The target is a tetratricopeptide repeat protein from Vibrio, possibly a single domain of it.

Target sequence: MKRALSNKHQFWALHVVATSKQYIGDYDEATSVFIQSQAFATELYLSFSYQHLGKLYVEQGRLKEAESLFNTALNIRKKYDKPLLKASTLKALEGLNALREHGTRSADEP

Starting nanobody, numbered sequentially along the chain: QVQLQESGGGLVQPGGSLRLSCAASGRIFSIYFMSWFRQAPGKEREFVATAVSIGGRTFYADSVQGRFTVSRDNAKNTVYLQMNSLKPEDTAVYYCAIDASTSSGTIERYWGQGTQVTVSS

Backbone model:
């Protein structure tokens, strides 16, 4: 007899798989699974997906795109008045901005 | 004010093929993801396929791997879903979703209205 998982459980199950792939550097699979999880996400849960996609983009050197992903997560977290989640996203943006300041010439290599 | 125009759905026999299109128009900045989702009656919405801007990567749900192909035409801001070897379990409303940056530098997700695909013997 098959059982349907709730949307909440399906989202977090995929999110855990995606973060595990991210941790081992399998960025393609992590990206795929984060996007797949969005099928089950509330708006607040989308903020987790966007923040982790942002981290993947940072790890791949796509800092401008990562900023857009983090800002989207931050706006959602502000909308839902989640101070701990907001703080996490602000810290990610702080780290991103530090990378941009120290690596402003990183795009000069062919 | 991005608008999505979906087309290509319909009724097809098992083993048949359909090609879905989703064209994005309006003020479009950077497109991050162009995805297909589907929802069968009485079931939760599920992921089908996505085309990601980084590296031109495509990803598929296990249930459609090898049968469906997602592609994009960046000049036309259009995503396609070629569906081959269709099965009755592929019957669903198929939704296009596009994640694109706004003028404020955040990302907005845009949804199509959906197109019905019915696979019936």
């Amino acid at each position: 007899m098959k059982r349907a998982l709730s949307n909440k459980h399906q989202f977090w199950a995929l999110h855990v798989v995606a973060t595990s792939k991210q941790y081992i550097g399998d960025y393609d699979e992590a990206t795929s699974v984060f996007i797949q999880s969005q099928a089950f996400a509330t708006e607040l849960y989308l903020s987790f997906s966007y923040q982790h996609l942002g981290k993947l983009y940072v790890e791949q050197g796509r800092l401008k795109e990562a900023e857009s992903l983090f800002n989207t997560a931050l706006n959602i977290r502000k909308k839902y008045d989640k101070p701990l989640l907001k703080a996490s996203t602000l810290k990610a943006l702080e780290g991103l901005n530090a990378l941009r300041e120290h690596g402003t010439r990183s795009a000069d290599e062919p | 004010q991005v608008q999505l125009q979906e087309s290509g759905g319909g009724l097809v026999q098992p083993g048949g093929s359909l090609r879905l299109s989703c064209a994005a128009s309006g003020r479009i900045f950077s497109i991050y993801f162009m995805s297909w989702f589907r929802q069968a009656p009485g079931k939760e919405r599920e992921f089908v396929a996505t085309a990601v801007s980084i590296g031109g990567r495509t990803f598929y749900a296990d249930s459609v791997q090898g049968r469906f192909t997602v592609s994009r035409d960046n000049a036309k801001n259009t995503v396609y879903l070629q569906m081959n070897s269709l099965k009755p379990e592929d019957t669903a409303v198929y939704y296009c979703a596009i994640d694109a940056s706004t003028s404020s530098g955040t990302i907005e997700r845009y949804w199509g209205q959906g197109t019905q695909v019915t696979v019936s013997s």

Every structure and binding outcome here is a computed prediction, not a measurement.

The first step applies Tyr32Arg to the starting nanobody, which serves as the template. Tyr32, in CDR1, lies against the target's Tyr57, Glu65 and Leu69 and hydrogen-bonds to Ser68. The substitution is predicted to weaken binding sharply, and no reliable complex emerges. Arginine might seem a natural partner for Glu65, but in this template the ring's packing may be worth more than an added charge.

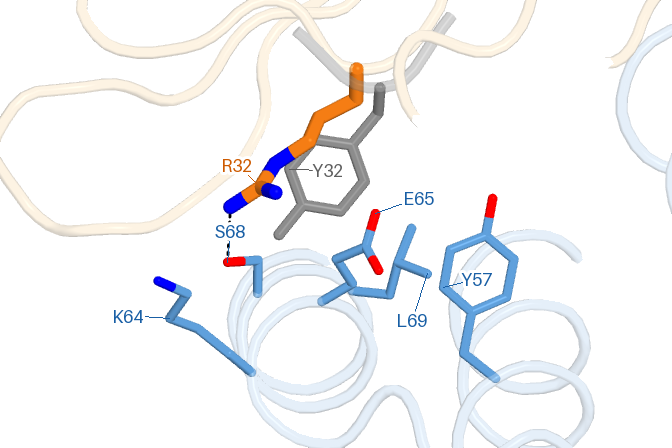
Tyr32Arg near target Tyr57, Glu65, Ser68 and Leu69, with the old side chain gray, the new one orange and target residues blue. The close-ups each come from a single predicted structure, whose polar contacts are dashed; a bond that most other predictions lack is treated as absent in the text.

Step 2 combines Thr50Tyr + Val52Tyr in CDR2. Thr50 rests on the target's Ile35, while Val52 only grazes Thr31, Ile35 and Tyr57. The pair underperforms badly in silico and leaves the binding mode uncertain. Two rings in place of small side chains may crowd the surface around Ile35, though neither can be blamed individually.

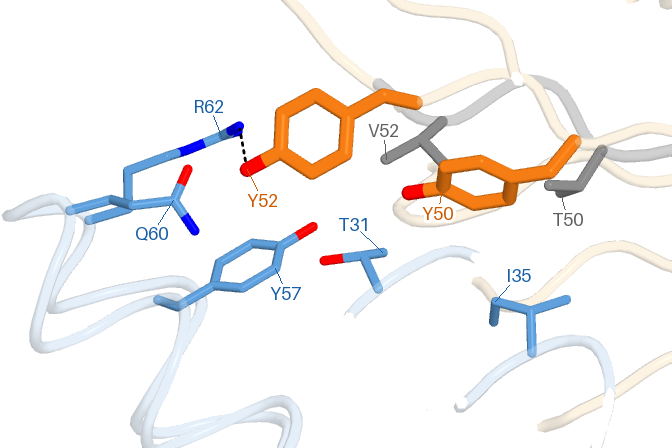
Val52Tyr + Thr50Tyr near target Thr31, Ile35 and Tyr57.

Step 3 moves to CDR3 with Thr106Asp, where the threonine contacts the target's Asn71 and Thr72. The result is a large predicted loss, with no dependable placement of the nanobody. Aspartate lacks threonine's methyl group and brings a charge that is costly to shield from water, and either could matter against these neutral residues.

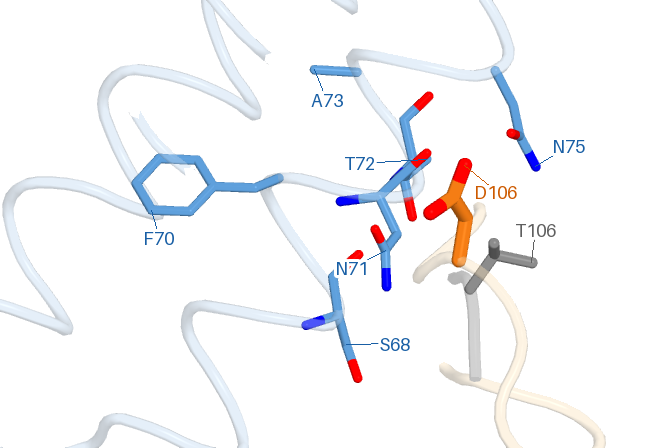
Thr106Asp overlaid on the template's pose, near target Asn71 and Thr72.

Step 4 makes Ile107Leu, also in CDR3. The isoleucine sits against the target's Ser68, Leu69 and Thr72, and its backbone hydrogen-bonds to Thr72. This substitution is predicted to improve binding, and the variant becomes the template. Leucine keeps the hydrogen bond and the contacts with Ser68 and Thr72 but gives up Leu69, while the binder's Phe59 picks up the target's Thr31. Moving the side chain's branch point outward may let the nanobody settle more comfortably, although the contacts do not establish this.

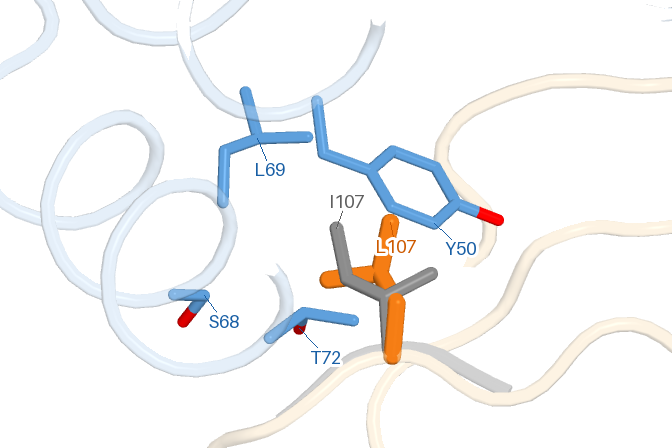
Ile107Leu near target Ser68, Leu69 and Thr72.

Step 5 is Phe59Tyr, at a CDR2 ring that covers the target's Asp28, Thr31 and Ser32. Predicted binding falls steeply, and the model finds no convincing arrangement. The only addition is a hydroxyl, which suggests that the ring's tip has little room or no suitable hydrogen-bond partner, even among polar neighbors.

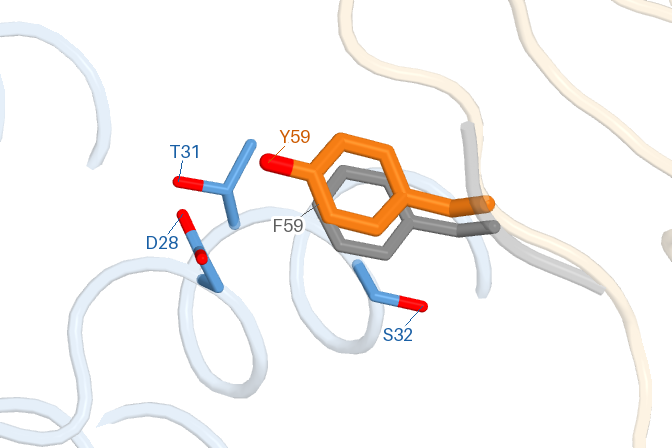
Phe59Tyr near target Asp28, Thr31 and Ser32.

Step 6 pairs Phe33His + Thr50Asn. Phe33, in CDR1, nestles against the target's Ile35, Leu53, Tyr57 and Leu69, and Thr50 also touches Ile35. Together the substitutions are predicted to impair binding severely, leaving no trustworthy pose. Both put more polar groups against a hydrophobic patch, a plausible cause that cannot be assigned to either alone.

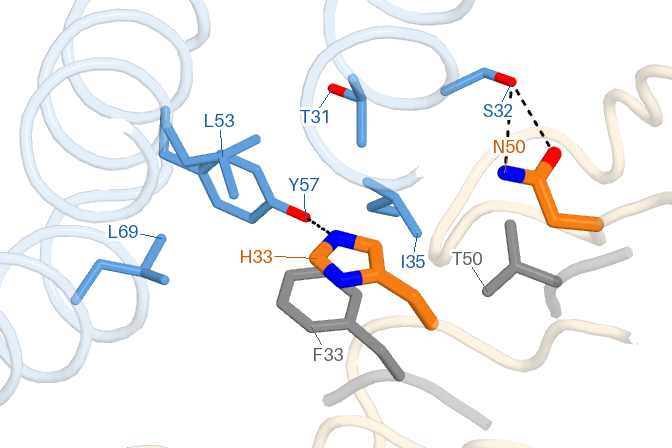
Phe33His + Thr50Asn near target Ile35, Leu53, Tyr57 and Leu69.

Step 7 introduces Thr50Ser + Arg109Ser. Thr50 contacts the target's Ile35, and Arg109, in CDR3, both lies along Gln38 and hydrogen-bonds to it. The variant heavily underperforms the template in silico, and its interface cannot be placed with confidence. Serine is probably too short to reach Gln38 from position 109, but this step does not separate that effect from the methyl lost at position 50.

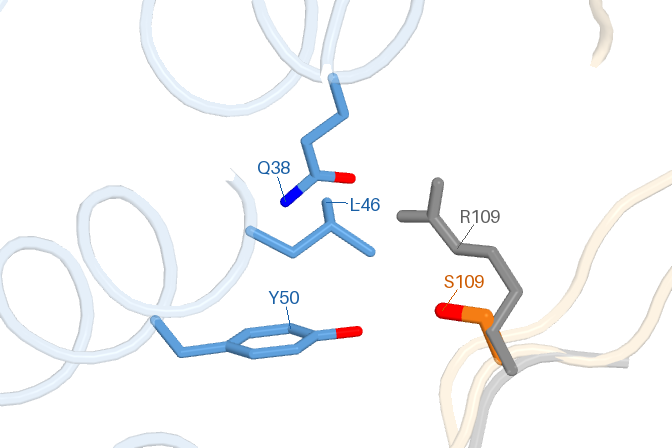
Arg109Ser overlaid on the template's pose, near target Gln38, Leu46 and Tyr50.

Step 8 changes the same threonine beside the target's Ile35 on its own, as Thr50Lys. A large predicted loss follows, without a credible complex. Lysine is long and charged, and it probably finds neither space nor a countercharge at this nonpolar contact.

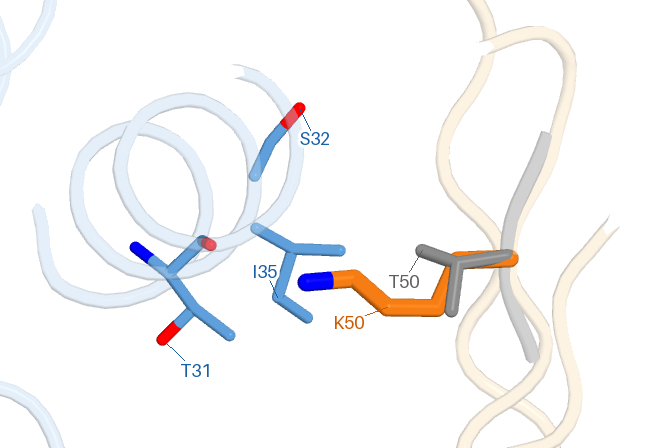
Thr50Lys overlaid on the template's pose, near target Thr31, Ser32 and Ile35.

Step 9 tests Tyr32Asn + Val52Ala. In this template Tyr32 touches the target's Glu65, Ser68 and Leu69 and hydrogen-bonds to Ser68, while Val52 brushes Thr31, Ile35 and Tyr57. The combination is predicted to weaken binding greatly and yields no reliable pose. Shrinking both side chains may leave gaps at the interface or loosen the loops, and their separate contributions are unknown.

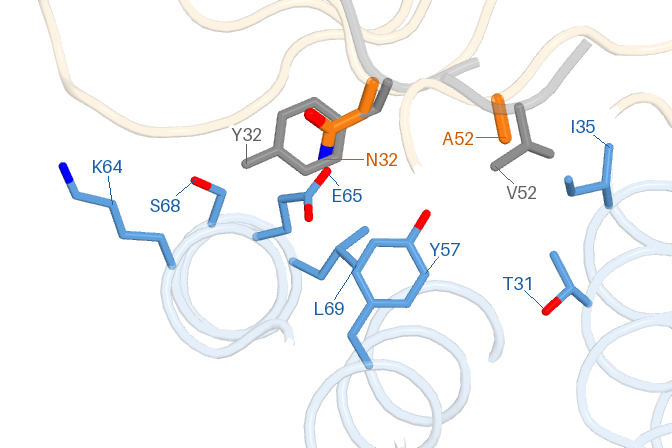
Tyr32Asn + Val52Ala near target Ile35, Tyr57, Glu65 and Ser68.

Step 10 joins Asp99Gly + Leu107Ile in CDR3. Asp99 hydrogen-bonds to the target's Tyr50, and Leu107 contacts Ser68 and Thr72, with a backbone bond to the latter. Predicted binding drops far below the template's, and the docking becomes uncertain. Since the starting nanobody forms a modelled interface with Ile107, suspicion falls mainly on Asp99Gly, which removes the partner for the target's tyrosine hydroxyl and may make the loop more flexible.

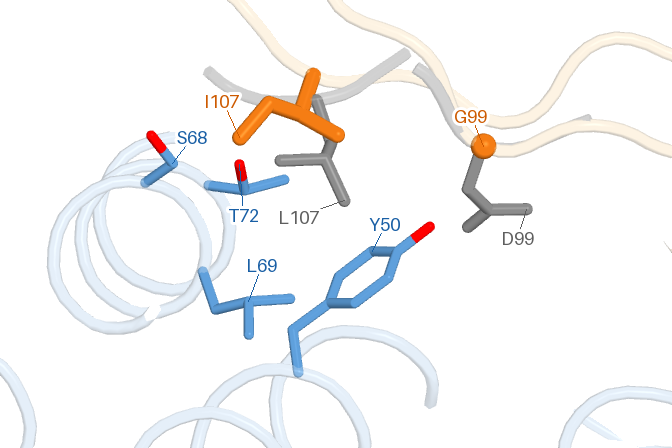
Leu107Ile + Asp99Gly overlaid on the template's pose, near target Tyr50, Ser68 and Thr72.

Step 11 brings together Phe59Asn + Leu107His. Phe59 covers the target's Asp28, Thr31 and Ser32, and Leu107 meets Ser68 and Thr72. In silico the pair underperforms by a wide margin, with no well-defined complex. Each substitution swaps a nonpolar packing surface for a polar one of different shape, so either or both could be responsible.

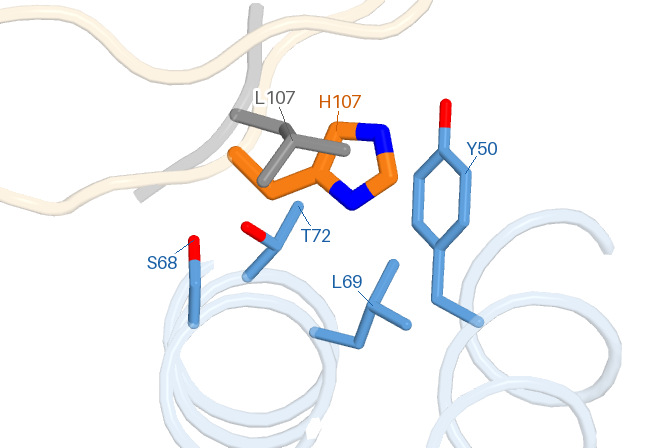
Leu107His near target Tyr50, Ser68, Leu69 and Thr72.

Step 12 makes Phe59Leu, replacing the ring over the target's Asp28, Thr31 and Ser32. This is predicted to impair binding strongly, and the model cannot settle on a pose. Hydrophobicity alone seems insufficient here. Taken with the tyrosine result, the outcome suggests a need for phenylalanine's flat, unsubstituted ring.

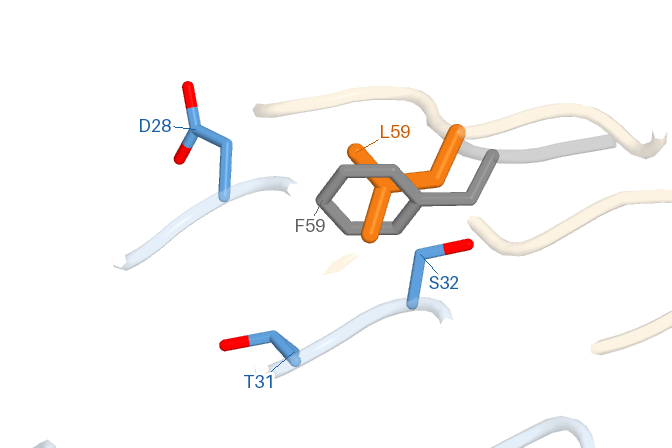
Phe59Leu near target Asp28, Thr31 and Ser32.

Step 13 is Thr106Asn, at the CDR3 residue that leans on the target's Asn71 and Thr72. The outcome is a clear predicted loss. Asparagine forms a hydrogen bond to the target's Asn75 but loses the threonine's packing, apparently a poor exchange. The neutral amide does retain a modelled pose, unlike the similarly shaped aspartate, which hints that charge was an extra burden there.

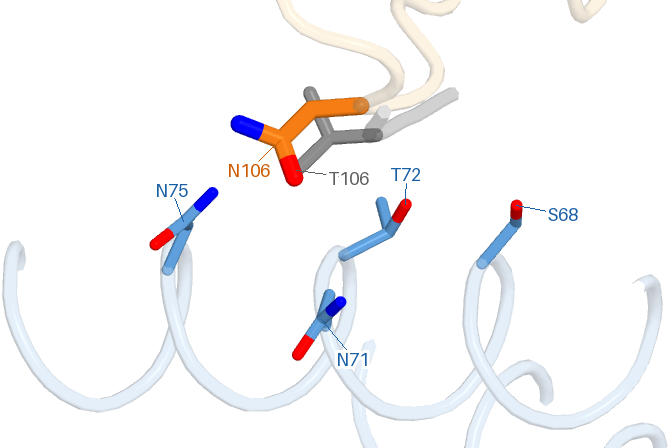
Thr106Asn near target Asn71, Thr72 and Asn75.

Step 14 tries Gly105Ala in CDR3, where the glycine backbone hydrogen-bonds to the target's Ser68. Predicted binding is essentially unchanged, and the template keeps its glycine. Alanine only skims the target's Glu67, Ser68 and Asn71, and the bond to Ser68 disappears, as does one from the binder's framework Arg45 to the backbone of target Ala39. A methyl seems to be tolerated here, and neither bond appears indispensable.

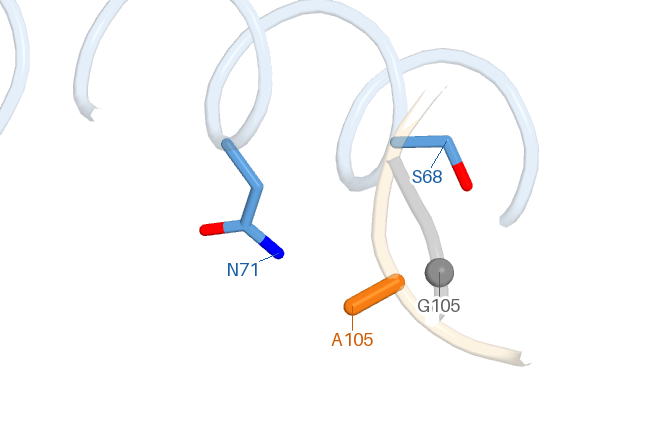
Gly105Ala near target Ser68 and Asn71.

Step 15 combines Tyr32Arg + Thr50Ser. Tyr32 contacts the target's Glu65, Ser68 and Leu69, with a hydrogen bond to Ser68, and Thr50 rests on Ile35. The pair outperforms the template in silico, and both substitutions are carried forward. Ser50 still meets Ile35, whereas Arg32 makes only glancing contact with Glu65 and Ser68. The binder also loses packing of Thr106 on target Thr72, Leu107 on Ser68 and Arg109 on Gln38, so the contacts do not explain the gain.

Each substitution appeared earlier in a large predicted loss: Tyr32Arg alone, before Leu107 was present, and Thr50Ser alongside Arg109Ser. Their effects therefore seem to depend on the surrounding sequence, and neither earns the credit by itself. The result also makes Arg109Ser the likelier culprit in step 7.

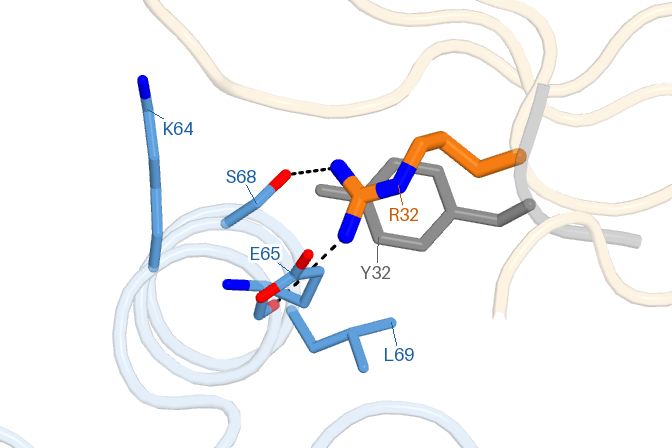
Tyr32Arg near target Lys64, Glu65, Ser68 and Leu69.

Step 16 applies Thr106Ser to the new template, in which the threonine packs only against the target's Asn71. The substitution is predicted to weaken binding markedly, and no dependable pose remains. Serine keeps the hydroxyl and drops the methyl, so threonine's branched shape probably matters, either for packing or for holding CDR3 in position.

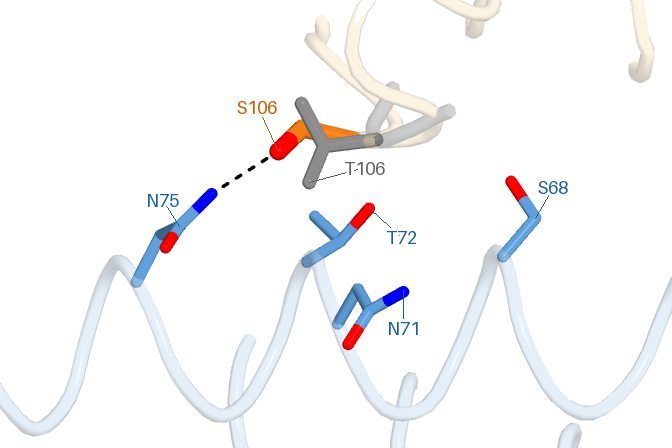
Thr106Ser near target Ser68, Asn71, Thr72 and Asn75.

Step 17 is Asp99Tyr, at the CDR3 aspartate that now both touches and hydrogen-bonds to the target's Tyr50. It gives a large predicted loss and an unresolved binding mode. A bulky ring is unlikely to reproduce the short carboxylate's geometry. Along with the glycine variant, this points to a specific need for a compact hydrogen-bond acceptor.

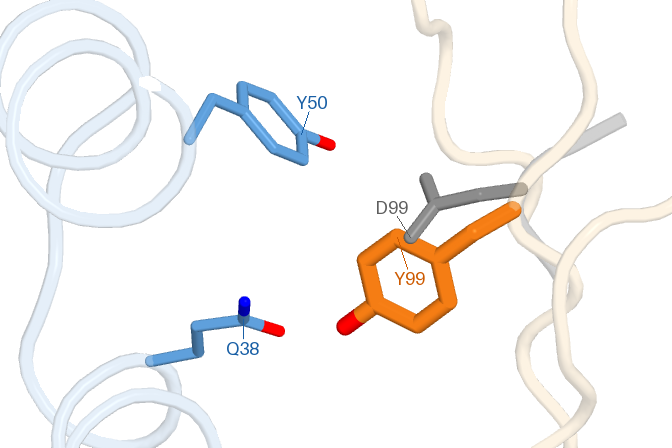
Asp99Tyr overlaid on the template's pose, near target Gln38 and Tyr50.

Step 18 makes Thr106Gln, again at the binder's contact with target Asn71. The variant underperforms severely in silico and lacks a convincing pose. Aspartate, asparagine, serine and glutamine differ in size and charge, yet all lack threonine's branching next to the backbone, which may be their shared drawback.

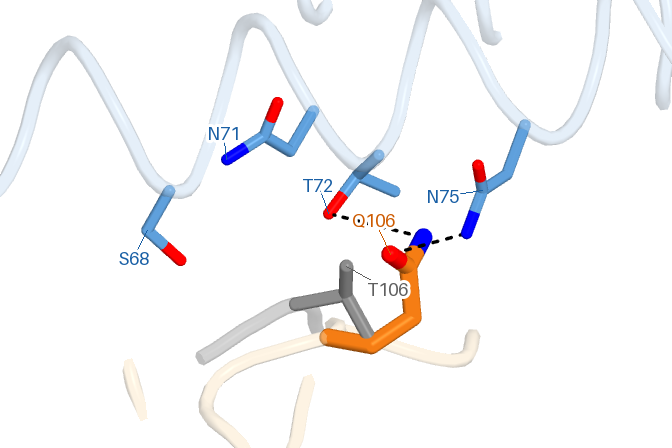
Thr106Gln near target Ser68, Asn71, Thr72 and Asn75.

Step 19 introduces Ile54Val in CDR2, where the isoleucine lies against the target's Tyr57, Arg62 and Glu65. The substitution is predicted to strengthen binding and is kept. Valine touches the same residues with one carbon fewer. It may fit with less crowding, though the unchanged contacts offer no direct explanation.

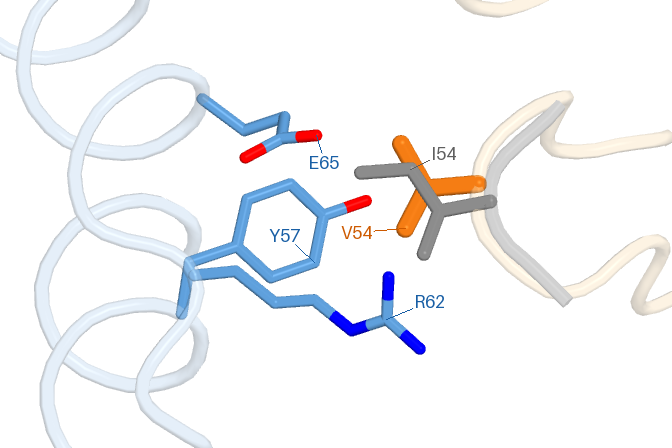
Ile54Val near target Tyr57, Arg62 and Glu65.

The best design carries Tyr32Arg + Thr50Ser + Ile54Val + Ile107Leu. It has a confidently modelled interface and far outperforms the starting nanobody in silico.

Final sequence: QVQLQESGGGLVQPGGSLRLSCAASGRIFSIRFMSWFRQAPGKEREFVASAVSVGGRTFYADSVQGRFTVSRDNAKNTVYLQMNSLKPEDTAVYYCAIDASTSSGTLERYWGQGTQVTVSS

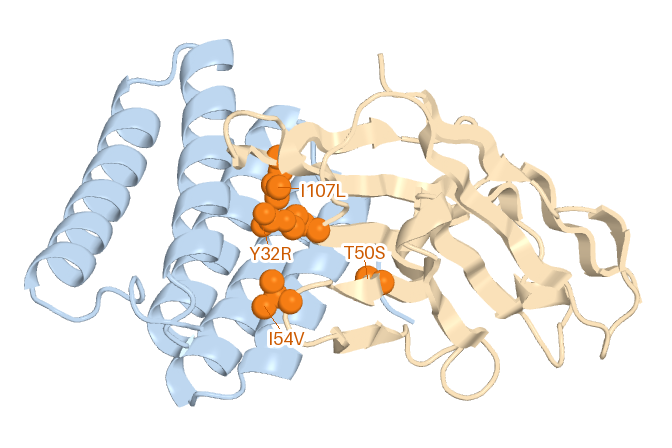
The final complex, with the target pale blue, the binder pale orange and side chains that differ from the start as orange spheres.

Against this largely helical site, the predictions favor a closely fitted nonpolar center. The binder's Phe33 covers the target's Ile35, Leu53, Tyr57 and Leu69, and a small residue at binder position 50 sits beside Ile35. Binder position 59 does best with phenylalanine over target Asp28, Thr31 and Ser32. Compact valine suits position 54 against target Tyr57 and Arg62, and leucine suits position 107 against Thr72.

Among the polar residues, the predictions favor keeping Asp99 for the target's Tyr50, Thr106 for Asn71 and, less directly, Arg109 for Gln38 and Leu46. Arg32 is favored only in the company of Ser50 and Leu107. The model also has the binder's Arg57 in a salt bridge with target Asp28, framework Phe37 and Phe47 against the helix running from Ile35 to Ala39, and Glu44 hydrogen-bonded to Gln10, but none of these is tested by substitution.

The predictions argue against bulk or charge at binder position 50, polar replacements in the nonpolar contacts, and the tested alternatives to Phe59, Asp99 and Thr106, even seemingly conservative ones. The predicted gains all keep or reduce the number of side-chain atoms, suggesting that this target rewards a better fit more than a larger contact surface.